Designing a minibinder for a Paracoccus DUF6173 protein

The target is a DUF6173 family protein from Paracoccus. Its binding site is mostly helical, running from an alanine-rich patch past two glutamates to a more polar stretch, with a loop phenylalanine nearby.

Target sequence: MPAISPDKAICAEAEQAAMLYAAEEVFNHILGRVKAFQAQLPEDHELGLQLADMGAGQALHVRGMSYKNPNIIEFSGMLNGAQQVLIIQHISQLSFLLIAVPPPADQKPYRIGFGADL

The starting binder has 93 residues and meets the site with two helices: NSGDSEEERKERLIEAVREYYEMMVRQVDRIKKDLDELVKELEEAEEKVEEDPSEENLKRFYEVRKERAIVYVRYIRMSASVEEVLKELEELQ

Structure prediction before any mutation:
């Protein structure tokens, strides 16, 4: 295959696409991991998310996920099952655990769906 | 807990990965539709430049050409991701 300018042009557009749509790609990967992890949860537990800077024993009970290209990921839910919060991070700052947590008092375990795109 | 055997857990995992795969396929299909529309827009913009090579028409042509190239790369990358998910699904089954 000749290496005429196409390799350089494709590299430039690939870099631009990667920069412009990075959050979407990261989001899709995390969503796949979330769905797989959730499928393995005990029936009396739901998905928790623990950021590296959260205190011991703290977790977000995840209720939703979203992104905004190029670089923003958002997690919404209940901190420690009670306080409604929205976590907003640049994709370069992501470092977290998916963990199994019991549901908040008097609530059934929650399972994240794919929203309208199921 | 009779409802949670290893076989039942594996079946839930397979279903979750299949649902994820199907979601990814729908995303690729949407990108493909956007790409097809941009290909048409590019052809139209090229015709306008051939009829009238004004600064306005040239600017539009280059903008559409760039957008189509970016969306094409996005389509290729997402398609590759779909193939990886399909391999994962096949390995689970």
């Amino acid at each position: 295959m000749p290496a005429i300018s196409p390799d350089k042009a494709i590299c430039a557009e690939a870099e631009q696409a990667a920069m412009l749509y990075a959050a979407e790609e990261v989001f899709n990967h995390i969503l796949g991991r979330v769905k797989a992890f959730q499928a393995q949860l005990p029936e009396d537990h739901e998905l928790g998310l623990q950021l590296a800077d959260m205190g011991a024993g703290q977790a977000l009970h995840v209720r939703g996920m979203s992104y905004k290209n190029p670089n923003i990921i958002e997690f919404s839910g209940m901190l420690n099952g009670a306080q409604q919060v929205l976590i907003i991070q640049h994709i370069s700052q992501l470092s977290f655990l998916l963990i199994a947590v019991p549901p908040p008092a008097d609530q059934k375990p929650y399972r994240i769906g794919f929203g309208a795109d199921l | 807990n009779s409802g949670d055997s290893e076989e039942e857990r594996k079946e839930r995992l397979i279903e979750a990965v299949r649902e994820y795969y199907e979601m990814m396929v729908r995303q690729v299909d949407r990108i493909k539709k956007d790409l097809d529309e941009l290909v048409k827009e590019l052809e139209e913009a090229e015709e306008k430049v051939e009829e009238d090579p004004s600064e306005e028409n040239l600017k539009r042509f280059y903008e559409v050409r760039k957008e189509r190239a970016i969306v094409y790369v996005r389509y290729i990358r997402m398609s590759a991701s779909v193939e990886e998910v399909l391999k994962e699904l096949e390995e689970l089954q």

The structures here are computer predictions, and every outcome is calculated from their interfaces rather than measured. Each trial makes one or more swaps in the incumbent, the best binder so far, and is compared with it.

Trial 1. Q: Binder A16, in the first helix, rests against target K35. What does A16G do? A: Predicted affinity decreases sharply, and the binder cannot be placed reliably. Glycine probably costs both packing and helix stability.

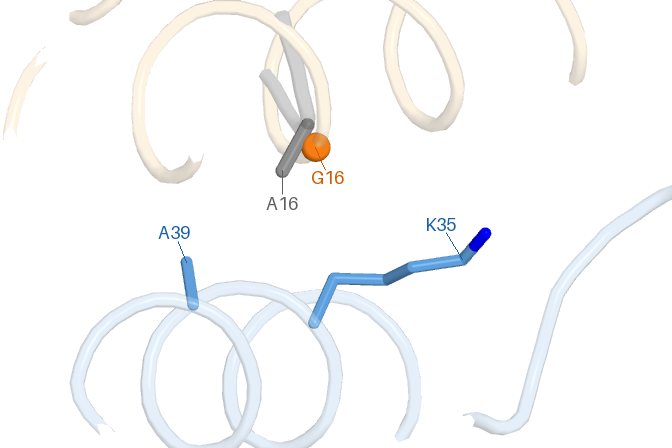
A16G beside target K35 and A39, with the old side chain gray, the new one orange and target residues blue. The close-ups each come from a single predicted structure, whose polar contacts are dashed; the text counts only contacts that most of the models share.

Trial 2. Q: On the second helix, binder R77 forms a salt bridge with target E25. How does R77S fare? A: Predicted affinity is far lower, with no dependable binding arrangement. Short, neutral serine presumably cannot replace the charge pairing.

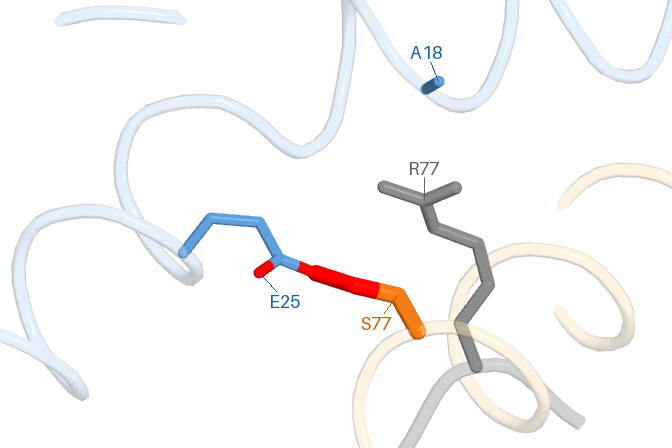
R77S near target A18 and E25.

Trial 3. Q: Binder Y20 hydrogen-bonds to the backbone of target N28 and lies against N28, G32 and F114. What about Y20A? A: Predicted affinity decreases, and the placement becomes uncertain. Alanine may offer too little in exchange for those contacts.

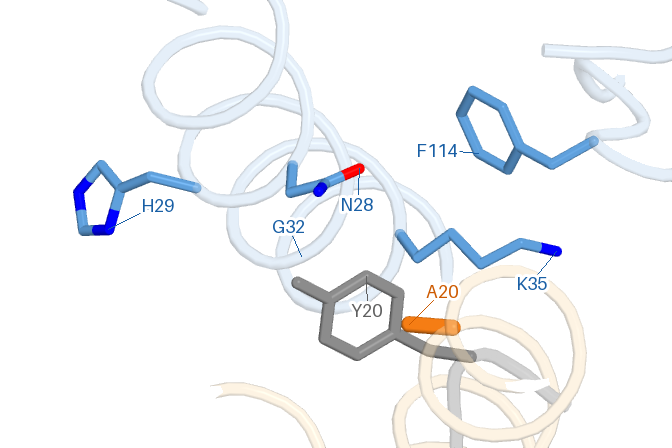
Y20A with target N28, G32 and F114.

Trial 4. Q: Binder E19 only grazes target F114. What follows from E19M? A: Predicted affinity decreases steeply, and no convincing complex emerges. So faint an original contact does not explain the loss.

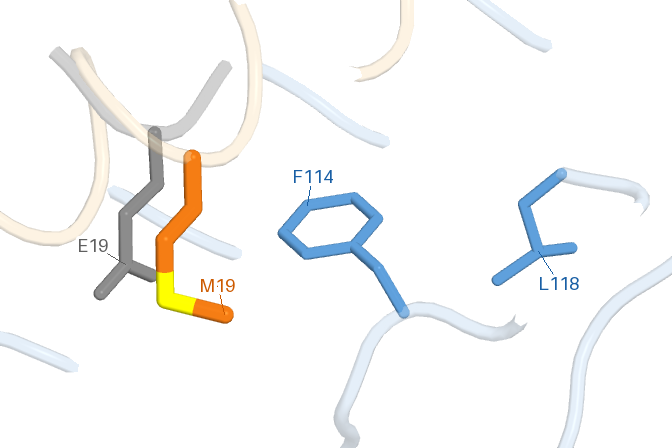
E19M near target F114 and L118.

Trial 5. Q: Binder I70 nestles among target Q16, A17 and L20. How does I70Y compare? A: It has lower predicted affinity and no clear docking position. The ring may be too bulky here.

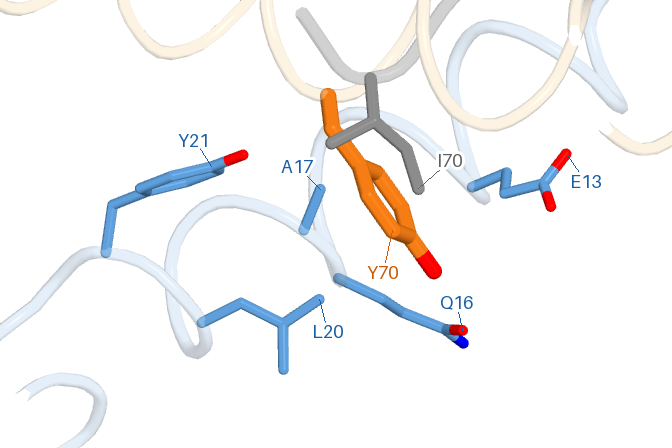
I70Y among target Q16, A17 and L20.

Trial 6. Q: Binder Y20 contacts target N28, G32 and F114, while binder A69 meets target E13. What do Y20N and A69F do together? A: Predicted affinity increases greatly, making this the incumbent. N20 merely brushes target G32 and K35, while F69 covers target E13 and A14. A ring plausibly suits the shallow surface around alanine, but neither swap is tested alone.

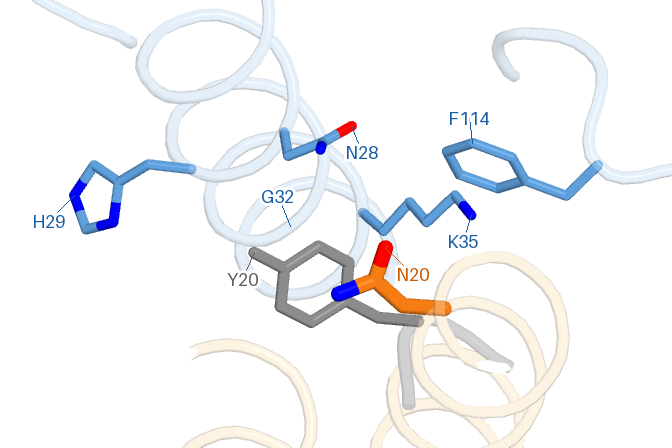
Y20N with target N28, G32, K35 and F114.

Trial 7. Q: Binder M23 now leans on target L31. What is the effect of M23Y? A: Predicted affinity is higher, and the swap is kept. Y23 touches target L31 and F114 and hydrogen-bonds to target N28, which loses its bond to binder Q27. A ring with a hydroxyl seems to suit this mixed greasy and polar patch.

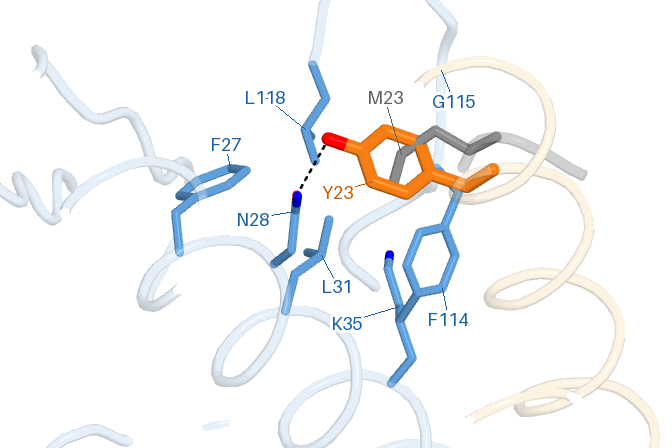
M23Y beside target N28, L31 and F114.

Trial 8. Q: Binder M24 touches target N28, binder R26 hydrogen-bonds to target F114's backbone, binder F69 covers target E13 and A14, and binder R77 meets target A18 and E25. What about M24L, R26Y, F69V and R77P? A: Predicted affinity is much lower. The binder shifts, losing the backbone bond and the salt bridge to target E25, although V69 keeps the ring's partners. Proline may also distort the helix, but no single swap can be blamed.

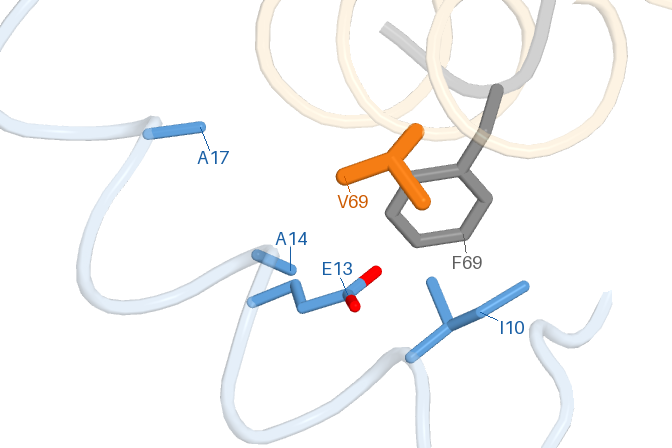
F69V near target E13, A14 and A17.

Trial 9. Q: Binder V73 sits on target A14, A17 and A18, while binder R74 touches target Y21 and pairs with E24. How do V73Q and R74H fare? A: Predicted affinity is essentially unchanged, so the incumbent stays. Of the target alanines, Q73 keeps only A14. H74 retains target Y21 and hydrogen-bonds to E24, which gains a salt bridge from binder R30. Gains and losses may cancel.

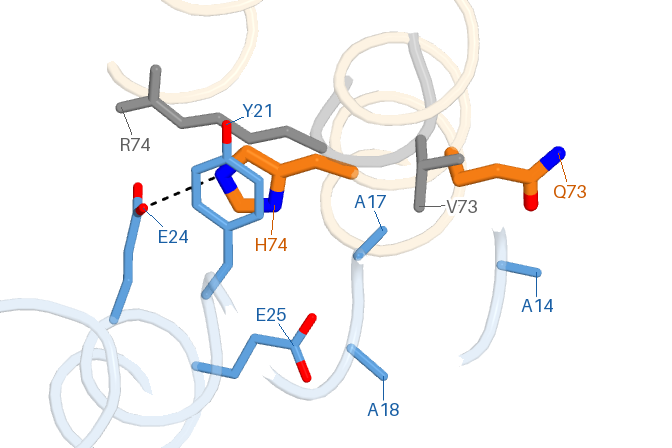
V73Q and R74H with target A14, Y21 and E24.

Trial 10. Q: Binder I70 contacts target A17 and L20, and binder R74 contacts target Y21 and E24. What comes of I70L with R74H? A: Predicted affinity holds about level, and neither swap is kept. L70 trades target L20 for Q16, while binder H74 and R30 again engage target E24. Lost packing against target A14 and A18 may offset any benefit.

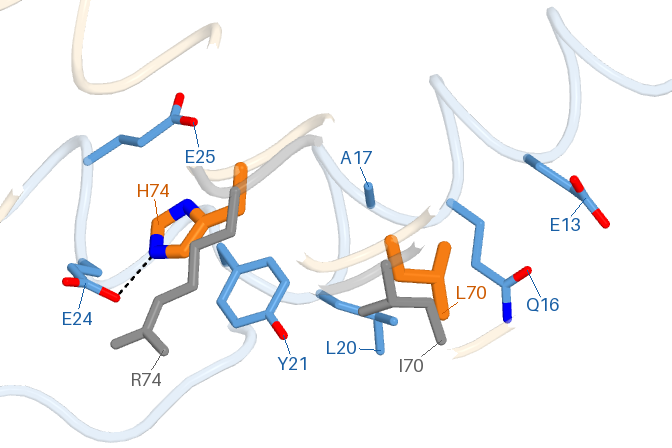
I70L and R74H with target Q16, A17, Y21 and E24.

Trial 11. Q: Binder Y23 and M24 both contact target N28, binder R74 pairs with target E24, and binder V39 has no lasting target contact. What do Y23Q, M24Q, V39I and R74H do? A: They decrease predicted affinity. Q23 hydrogen-bonds to target K35, Q24 skims target N28, H74 bonds to target E24, and I39 finds no partner. Losing the tyrosine's packing against target L31 and F114 is one plausible cause.

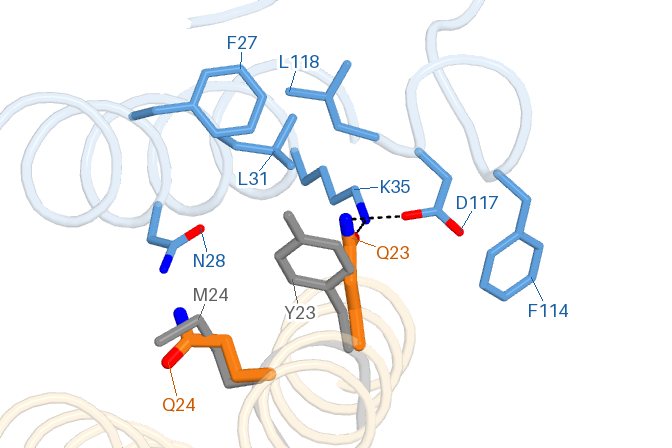
Y23Q and M24Q near target N28, L31 and K35.

Trial 12. Q: In the incumbent, binder N20 rests on target F114, and binder R30 grazes target A116. How about N20L and R30I? A: There is little change in predicted affinity, and the incumbent remains. L20 spreads over target L31, G32 and F114. That gain may be balanced by losing binder Y23's hydrogen bond to target N28 and binder E88's salt bridge to target R33.

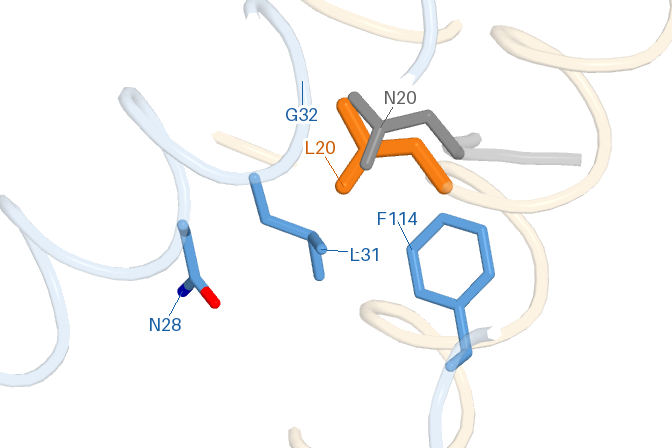
N20L beside target L31, G32 and F114.

Trial 13. Q: Binder M24 lies against target N28. What does M24Y do? A: It leaves predicted affinity about the same and is not adopted. Binder Y24 and Y23 both press against target N28, but binder M78 loses target E24, perhaps an even trade.

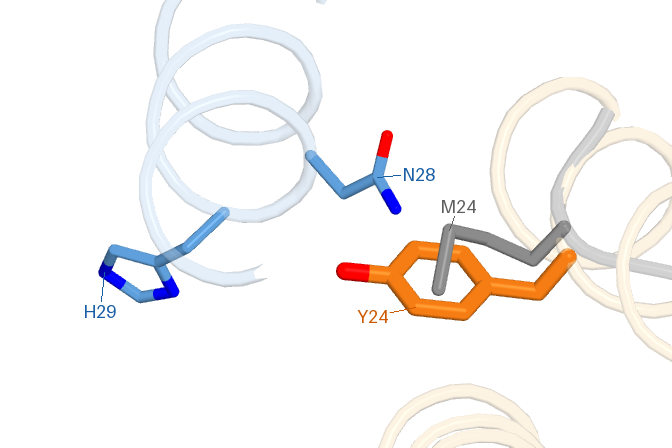
M24Y beside target N28 and H29.

Trial 14. Q: Binder R9 makes a backbone hydrogen bond to target Q40, while binder L13, A16 and E19 touch target A36, K35 and, faintly, F114, respectively. What follows from R9H, L13M, A16Q and E19T? A: Predicted affinity decreases heavily, leaving no trustworthy pose. Longer side chains at binder positions 13 and 16 may crowd the target helix, though the swaps cannot be separated.

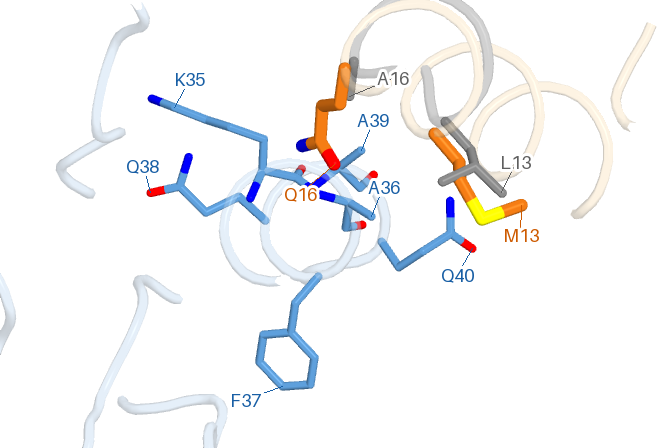
A16Q and L13M, overlaid on the incumbent's pose, near target K35 and A36.

Trial 15. Q: Binder M24 meets target N28, binder R74 meets target Y21 and E24, and binder D34 and E50 lack consistent target partners. How do M24Y, D34E, E50D and R74H fare? A: Predicted affinity increases, and all four join the incumbent. Y24 hydrogen-bonds to the backbone of target N28 and H29. Target E24 takes a hydrogen bond from H74 and a salt bridge from binder R30. E34 grazes target Y21, while D50 stays uninvolved. Since M24Y alone and the earlier sets containing R74H bring no gain, the benefit may depend on the combination.

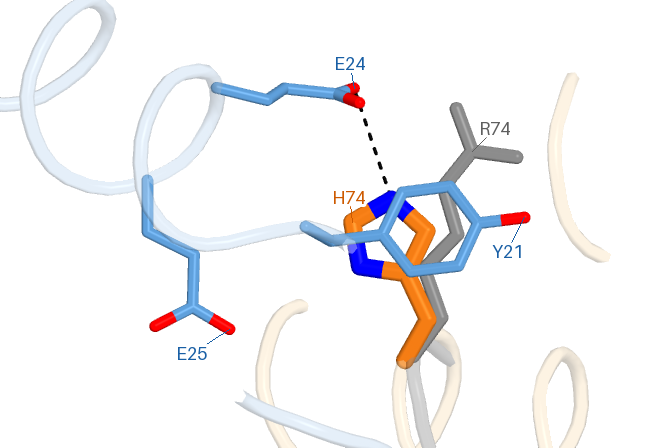
R74H with target Y21, E24 and E25.

Trial 16. Q: Binder L13 touches target A36, binder Y23 holds target N28 and L31, and binder F69 covers target E13, A14 and A17. Binder S2, in a loop, has no stable contact. What about S2E, L13R, Y23R and F69W? A: Predicted affinity is far lower, and the binder's position is unresolved. Putting charged arginines at two packing positions is a likely contributor.

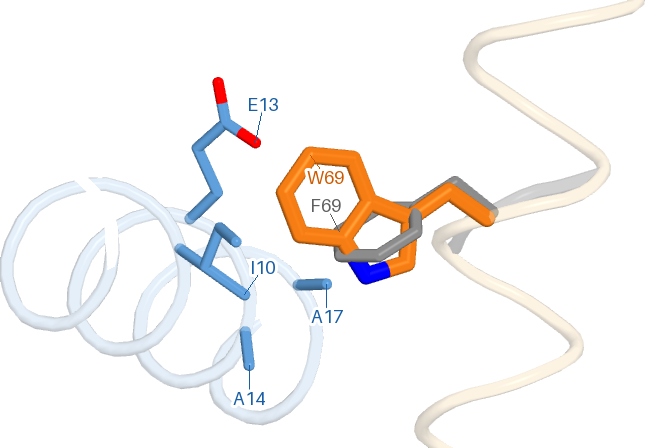
F69W, overlaid on the incumbent's pose, near target E13, A14 and A17.

Trial 17. Q: Binder N20 now brushes target N28 and G32, and binder R26 just reaches target D117. What do N20S and R26S do? A: Predicted affinity decreases. S20 skims target G32, K35 and F114, and S26 has no regular partner. Weaker attraction to target D117 might matter, but such light contacts explain little.

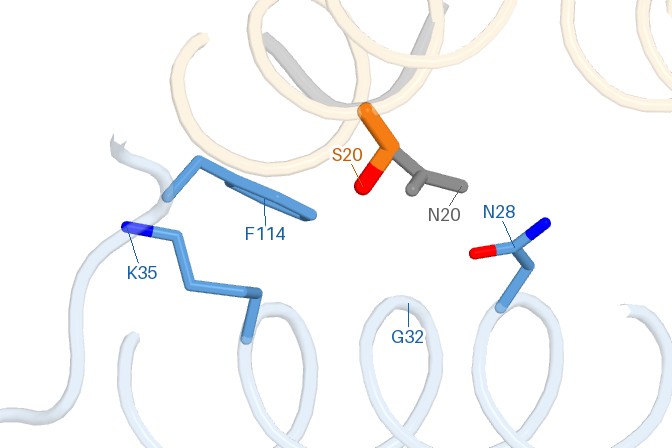
N20S near target G32, K35 and F114.

Trial 18. Q: Binder R9, L13 and A16 meet target Q40, A36 and K35, respectively, and binder R77 pairs with target E25. What comes of R9V, L13I, A16L and R77D? A: A large decrease in predicted affinity follows, with no reliable complex. Aspartate probably repels target E25, and leucine may not fit alanine's space, though neither is tested separately.

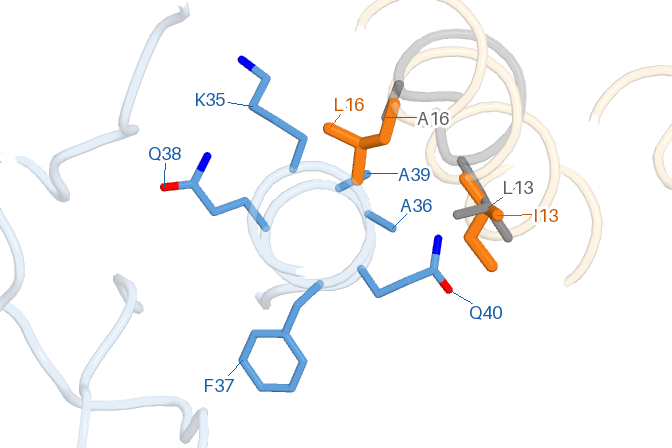
L13I and A16L, overlaid on the incumbent's pose, near target K35 and A36.

The best design comes from trial 15, with far higher predicted affinity than the start. It carries Y20N, M23Y, M24Y, D34E, E50D, A69F and R74H, and its interface is modelled with confidence.

Final sequence: NSGDSEEERKERLIEAVRENYEYYVRQVDRIKKELDELVKELEEAEEKVDEDPSEENLKRFYEVRKERFIVYVHYIRMSASVEEVLKELEELQ

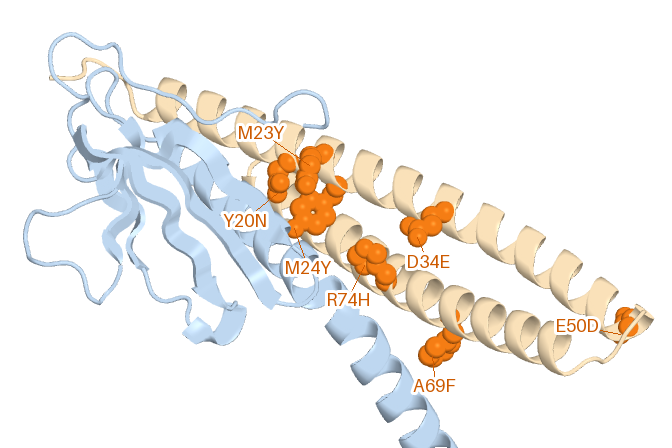
The final complex, with the target pale blue, the binder pale orange and side chains that differ from the start as orange spheres.

On the binder's first helix, the predictions favor keeping R9, R12, L13 and A16 against the target stretch from K35 to Q40. Tyrosine at binder position 23 is the only gain traced to a single swap, combining packing against target L31 with a hydrogen bond to N28. Binder Y24 adds bonds to the target backbone, though only in combination with other swaps. Binder position 20 can do without its ring in designs carrying F69.

On the second helix, the predictions favor hydrophobic F69, I70 and V73 over the target's alanine patch, with some latitude at 70 and 73. The target's glutamates suit positive or hydrogen-bonding partners: binder R77 for target E25, and binder H74 and R30 for target E24.

The predictions argue against glycine at binder position 16, methionine at 19, alanine at 20 and tyrosine at 70. Above all, they favor leaving binder A16 and R77 alone, since every variant that changes either has much lower predicted affinity.